Mutating a minibinder against a TlpA family protein disulfide reductase

The target is a TlpA family protein disulfide reductase from a Verrucomicrobiota bacterium.

Target sequence: MKKIAIALYAGLLIGLSMAPAPAQMVLVKEGGQLPALALNYLGKQPELTGKPLLVEFWATWCPPCRKSIPHLNEIYSKYKSQGLQIVGITDEDEATVKKFQKQIPMDYSVAISTPGSIYQQFGITAIPTAFLVNKGGKIVWTGHPMELSETEIQSVLN

Starting minibinder sequence: GEKKKVKKYMKKVKKLMKKIRKLLKKLKKSLKPEEKPEFEKYKKEIKALVAKSFDIIEENEDELGDEGKKIEKEVIKLLAEAESLEQ

Predicted starting complex, target first:
């Protein structure tokens, strides 16, 4: 393997060629594999292995997230019996989310992430953002939850 | 009646918005990297007040009508101002 000639090319290669191999990076995008989720679930931890999954990043202060909740409840109600799991992920504290849920029911699983790490791993720059995952763990769709079609959901239920 | 309830809810939201504006001033004064704990604290507090404002507006949407939609847009602008600030 070619080593960096640091003394001779310090400004040329240090930032680019000294980077660790991409095997340490998990790319969360359509066509990629869903990484392991280290989350603190509110209530019962769902069984996700081998099941179709919709992951949604949201927050109680986010107006389009709040408007999406009834839609997600409807999706969950319709497809739960066919194995669909839905997990809503927020970085807010448990007390904030539990208080919010008293006013706006969320029928699907909700989890708290530790600040920073999972949002960065998923490349979250705006919320709400959702990821549809097939039974094999492959991400087949990403987008705004209100834009998720029945056709896309059906594609992960088989 | 209904007009009295609308004035009550609008007053509650406007009081929250005043608190948000006060926190925005503090947020703008904490942009240096060594002030990251204060910056994160103020941003979290703003978001909590924004959520509370939306709770009031949405719970009383039918009674507030167009007044509720107007003040909701104002709260959204305050949120956007907070989100535009980064260290």
């Amino acid at each position: 393997m070619k080593k960096i000639a640091i003394a001779l090319y310090a400004g040329l290669l240090i930032g680019l060629s000294m980077a660790p191999a991409p095997a340490q990076m998990v790319l969360v995008k359509e066509g990629g594999q869903l990484p392991a989720l280290a989350l603190n679930y509110l209530g019962k931890q769902p069984e996700l292995t081998g099941k179709p999954l919709l992951v949604e990043f949201w927050a109680t202060w986010c107006p389009p997230c709040r408007k999406s909740i009834p839609h997600l409840n409807e999706i969950y109600s319709k497809y739960k019996s066919q194995g669909l799991q839905i997990v809503g992920i927020t970085d807010e504290d448990e007390a904030t989310v539990k208080k919010f849920q008293k006013q706006i029911p969320m029928d699907y699983s909700v989890a708290i992430s530790t600040p920073g790490s999972i949002y960065q791993q998923f490349g979250i720059t705006a919320i709400p953002t959702a990821f549809l995952v097939n039974k094999g763990g492959k991400i087949v769709w990403t987008g705004h939850p209100m834009e998720l079609s029945e056709t896309e959901i059906q594609s992960v239920l088989n | 009646g209904e007009k009295k309830k609308v004035k009550k809810y609008m007053k509650k939201v406007k009081k929250l918005m005043k608190k948000i504006r006060k926190l925005l001033k503090k947020l703008k004064k904490s942009l240096k990297p060594e002030e990251k704990p204060e910056f994160e604290k103020y941003k979290k507090e703003i978001k909590a007040l924004v959520a509370k404002s939306f709770d009031i507006i949405e719970e009383n949407e039918d009674e507030l009508g167009d007044e509720g939609k107007k003040i909701e847009k104002e709260v959204i602008k305050l949120l956007a101002e907070a989100e535009s600030l980064e260290q």

All complexes here are computer models, and the binding outcomes drawn from them are predictions rather than measurements.

Design 1. The starting binder is the first template, meaning the best design so far. What does K47->L, in its helix 2, do?

Result: Predicted affinity falls sharply. The lysine lies against W61, a tryptophan in a target loop, but with leucine the binder cannot be placed reliably. A shorter, branched, uncharged side chain may be a poor substitute for lysine's reach and positive tip beside an aromatic ring.

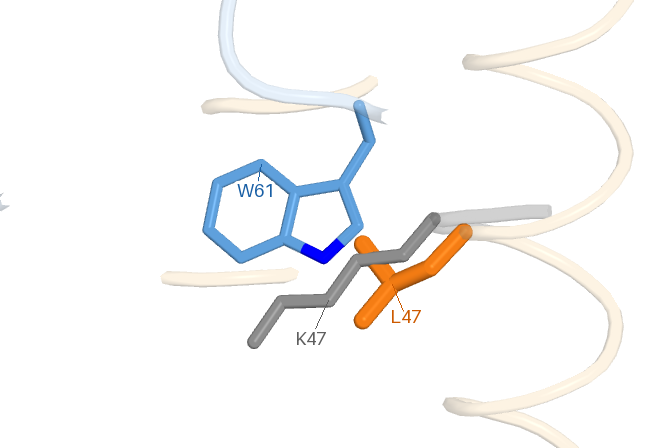
K47->L beside target W61, with the old side chain gray, the new one orange and target residues blue. In every panel, a dashed line is a polar contact in that particular model; the discussion ignores those that don't recur across predictions.

Design 2. How does the binder respond to A51->M, one turn along helix 2?

Result: There is a large fall in predicted affinity. The alanine sits against target T60 and W61, whereas the methionine version has no trustworthy binding position. Probably the helix runs too close to this loop to admit a long side chain.

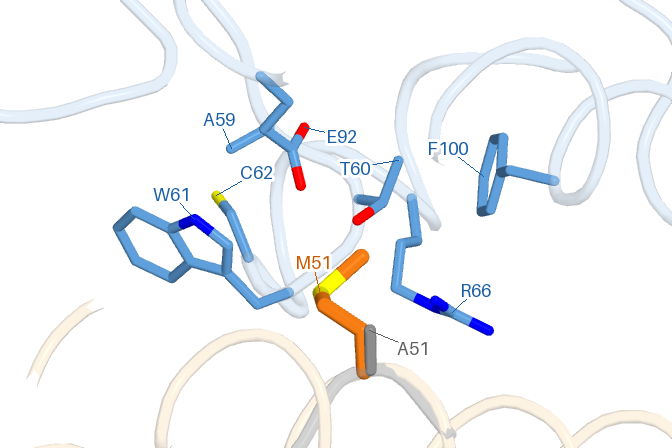
A51->M overlaid on the template's pose, near target T60, W61 and R66.

Design 3. What follows from E58->Q, also in helix 2?

Result: Predicted affinity falls. The glutamate forms a salt bridge with R66, on a target helix, and glutamine reduces this to a hydrogen bond. Since the two side chains are nearly the same shape, the lost negative charge is the likely cause.

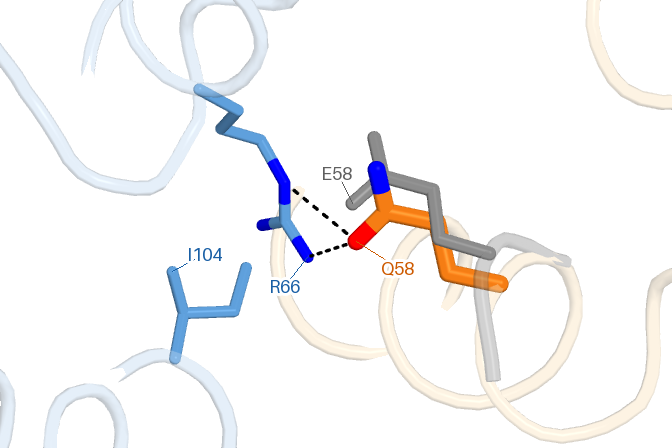
E58->Q with target R66 and I104.

Design 4. What happens with D55->L, in the same helix?

Result: This mutation lowers predicted affinity. The aspartate also pairs with target R66, while leucine instead rests against target F100 and Q103. The new packing apparently does not repay the loss of a polar partner for the arginine.

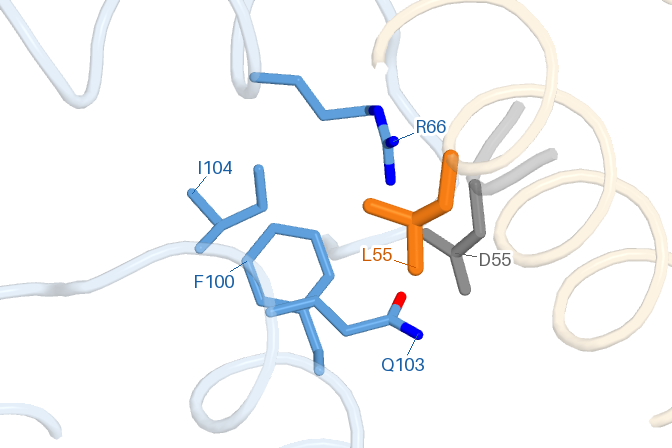
D55->L among target R66, F100, Q103 and I104.

Design 5. How does K47->R in helix 2 compare with the template?

Result: Predicted affinity rises. Arginine keeps lysine's contact with target W61, and binder E83 in helix 3 now meets that tryptophan too. Arginine retains length and positive charge while adding a flat end group, which may suit the ring better. K47->R is carried into the new template.

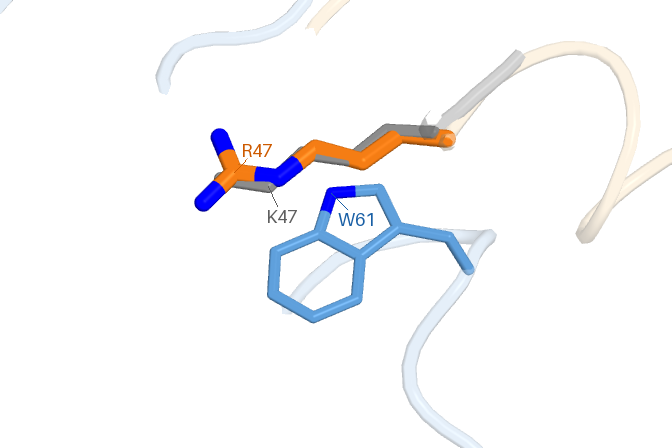
K47->R next to target W61.

Design 6. What is the effect of D55->S in helix 2?

Result: Predicted affinity holds about level, and the template keeps D55. Serine trades the salt bridge to target R66 for hydrogen bonds with R66 and target Q103. Taken with the leucine result, this suggests that position 55 needs a polar interaction but not necessarily a charge.

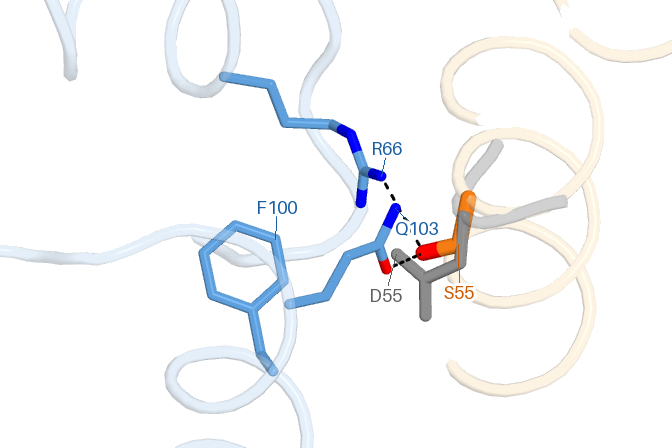
D55->S with target R66, F100 and Q103.

Design 7. How does L79->A, in helix 3, fare?

Result: It brings a steep fall in predicted affinity. The template's leucine nestles against target W61 and P63, while alanine makes no lasting contact with the target. Its methyl group seems too short to cover these nonpolar rings.

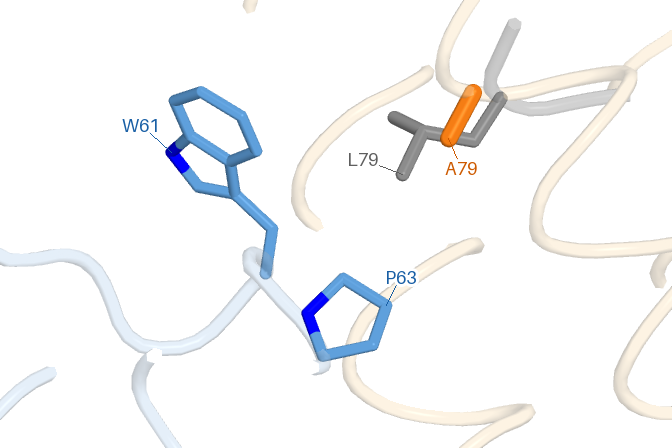
L79->A facing target W61 and P63.

Design 8. What comes of F54->L, in helix 2?

Result: The design shows a rise in predicted affinity. Phenylalanine touches target W61, P63 and R66, and leucine keeps only P63 and R66. The contacts alone do not explain the gain, though a smaller hydrophobic side chain may fit more comfortably. The template now carries K47->R/F54->L.

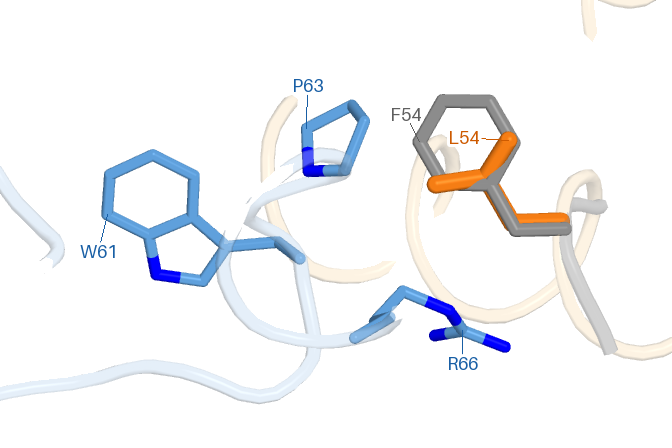
F54->L among target W61, P63 and R66.

Design 9. What does R47->Y do in helix 2?

Result: Predicted affinity falls a long way. Arginine lies on target W61, but tyrosine leaves the binder's placement uncertain. With lysine and arginine accommodated, and leucine and tyrosine both costly, this position appears to want a long, flexible, positive side chain.

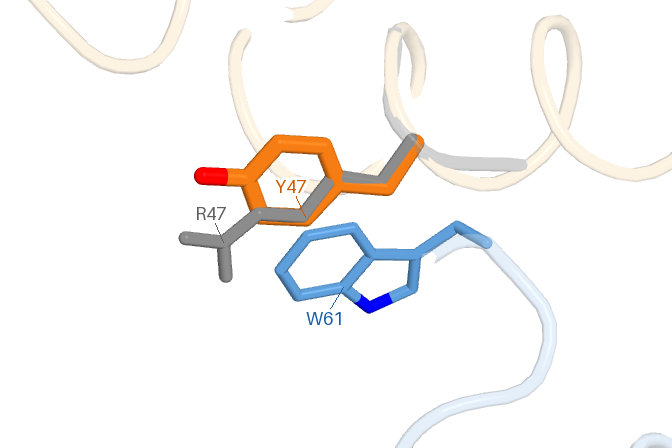
R47->Y overlaid on the template's pose, beside target W61.

Design 10. How does the binder take I76->E, in helix 3?

Result: There is little change in predicted affinity, so I76 stays. Like isoleucine, glutamate touches target P63, and it adds a salt bridge to target K67. The new pairing may only offset the cost of putting a charge where a hydrophobic group was.

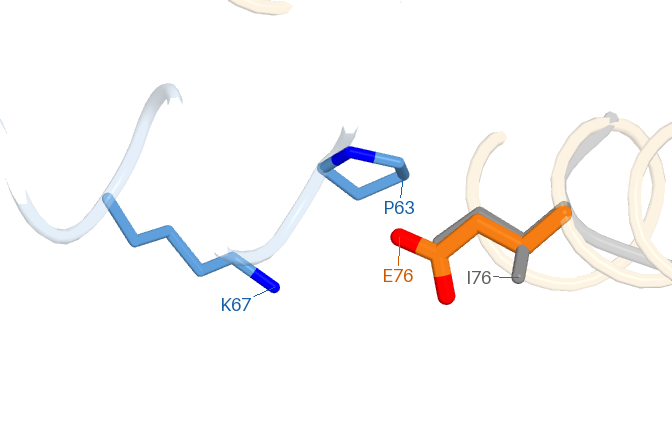
I76->E with target P63 and K67.

Design 11. What happens with E58->I in helix 2?

Result: Predicted affinity falls heavily. Isoleucine still touches target R66 but cannot form glutamate's salt bridge. Although glutamine was tried on an earlier template, the pattern suggests that a charge pair serves best here, a hydrogen bond less well, and nonpolar contact least.

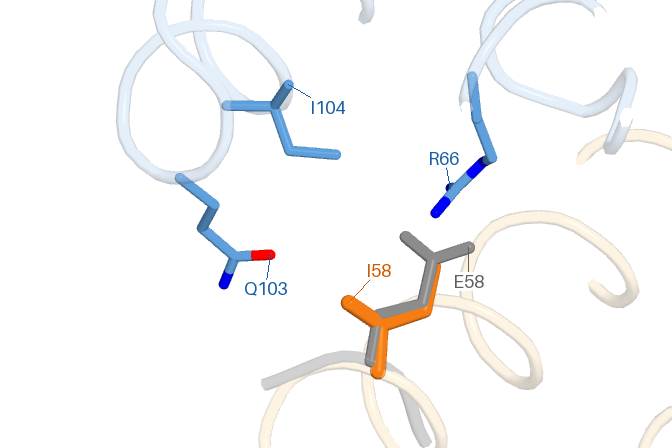
E58->I near target R66, Q103 and I104.

Design 12. What is the outcome of L54->R, in helix 2?

Result: A large fall in predicted affinity follows. Leucine fits against target P63 and R66, whereas the arginine version yields no dependable complex. A positive charge would be poorly placed beside R66, and it replaces the hydrophobic surface that both phenylalanine and leucine offer.

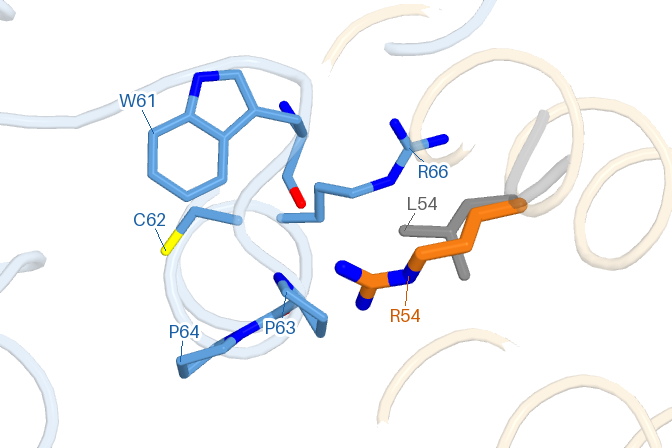
L54->R overlaid on the template's pose, near target W61, P63 and R66.

Design 13. What does E86->W do in the loop at the binder's C-terminus?

Result: Predicted affinity is essentially unchanged, and the template keeps E86. The glutamate touches target K2, while tryptophan finds no persistent partner on the target. This contact between chain ends probably contributes little.

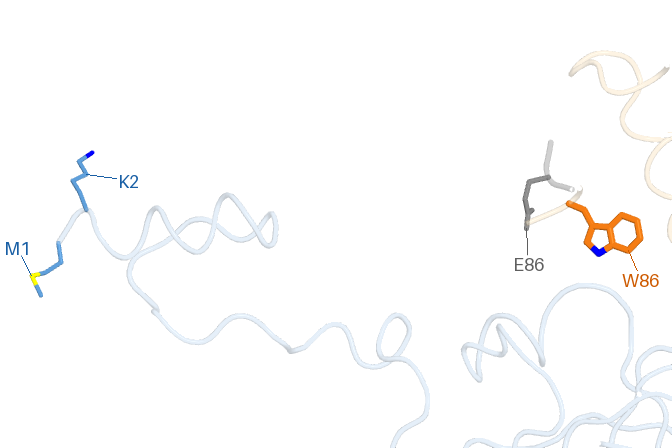
E86->W near target M1 and K2.

Design 14. How does E83->I, in helix 3, compare with the template?

Result: Predicted affinity falls steeply. The glutamate lies against target W61, which isoleucine only grazes. The binder also shifts on the target, and its L79 loses contact with target P63. Glutamate's longer, polar side chain may help seat helix 3 in a way that a branched hydrophobic one cannot.

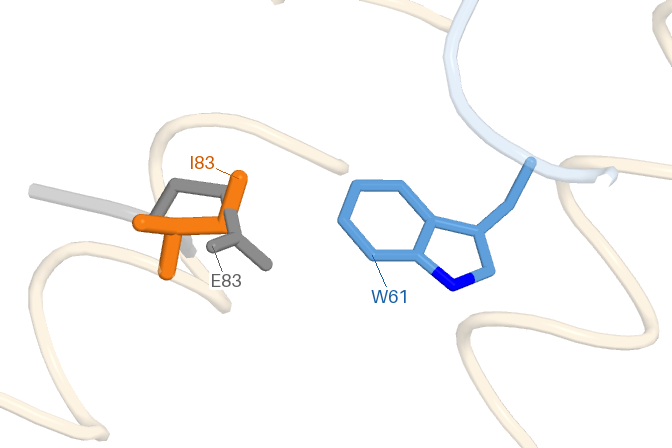
E83->I beside target W61.

Design 15. What is the effect of E86->D, in the C-terminal loop?

Result: Predicted affinity stays about the same, and E86 is retained. The shorter aspartate gives up the contact with target K2 and makes no stable replacement. As with tryptophan, the loss has no clear cost, suggesting that this position is peripheral.

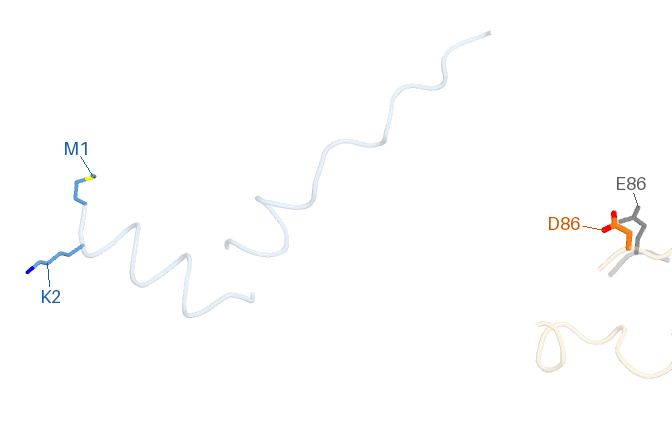
E86->D near target M1 and K2.

The best design overall is design 8, which carries K47->R/F54->L. Its predicted affinity is far above that of the starting binder, and its interface is modeled with confidence.

Final minibinder sequence: GEKKKVKKYMKKVKKLMKKIRKLLKKLKKSLKPEEKPEFEKYKKEIRALVAKSLDIIEENEDELGDEGKKIEKEVIKLLAEAESLEQ

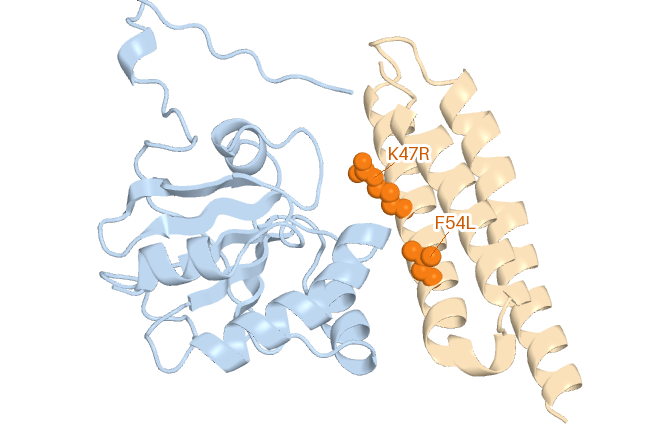
The whole final complex, with the target pale blue, the binder pale orange and the side chains changed by K47->R/F54->L as orange spheres.

The predictions favor a binder that engages target W61, P63 and R66. Around W61, they favor a long positive side chain at binder position 47, with arginine ahead of lysine, a small alanine at 51, and glutamate at 83. Binder L79 supplies hydrophobic bulk across W61 and P63. Position 54, against P63 and R66, also calls for a hydrophobic residue, with leucine ahead of phenylalanine. Target R66 is best served by a negative charge at binder position 58 and a polar partner, aspartate or serine, at 55.

There is more freedom at binder position 76, where isoleucine and glutamate perform alike, and at 86. The models argue against leucine or tyrosine at 47, enlarging 51, placing a positive charge at 54, shrinking 79, neutralizing 58, and making 55 or 83 hydrophobic.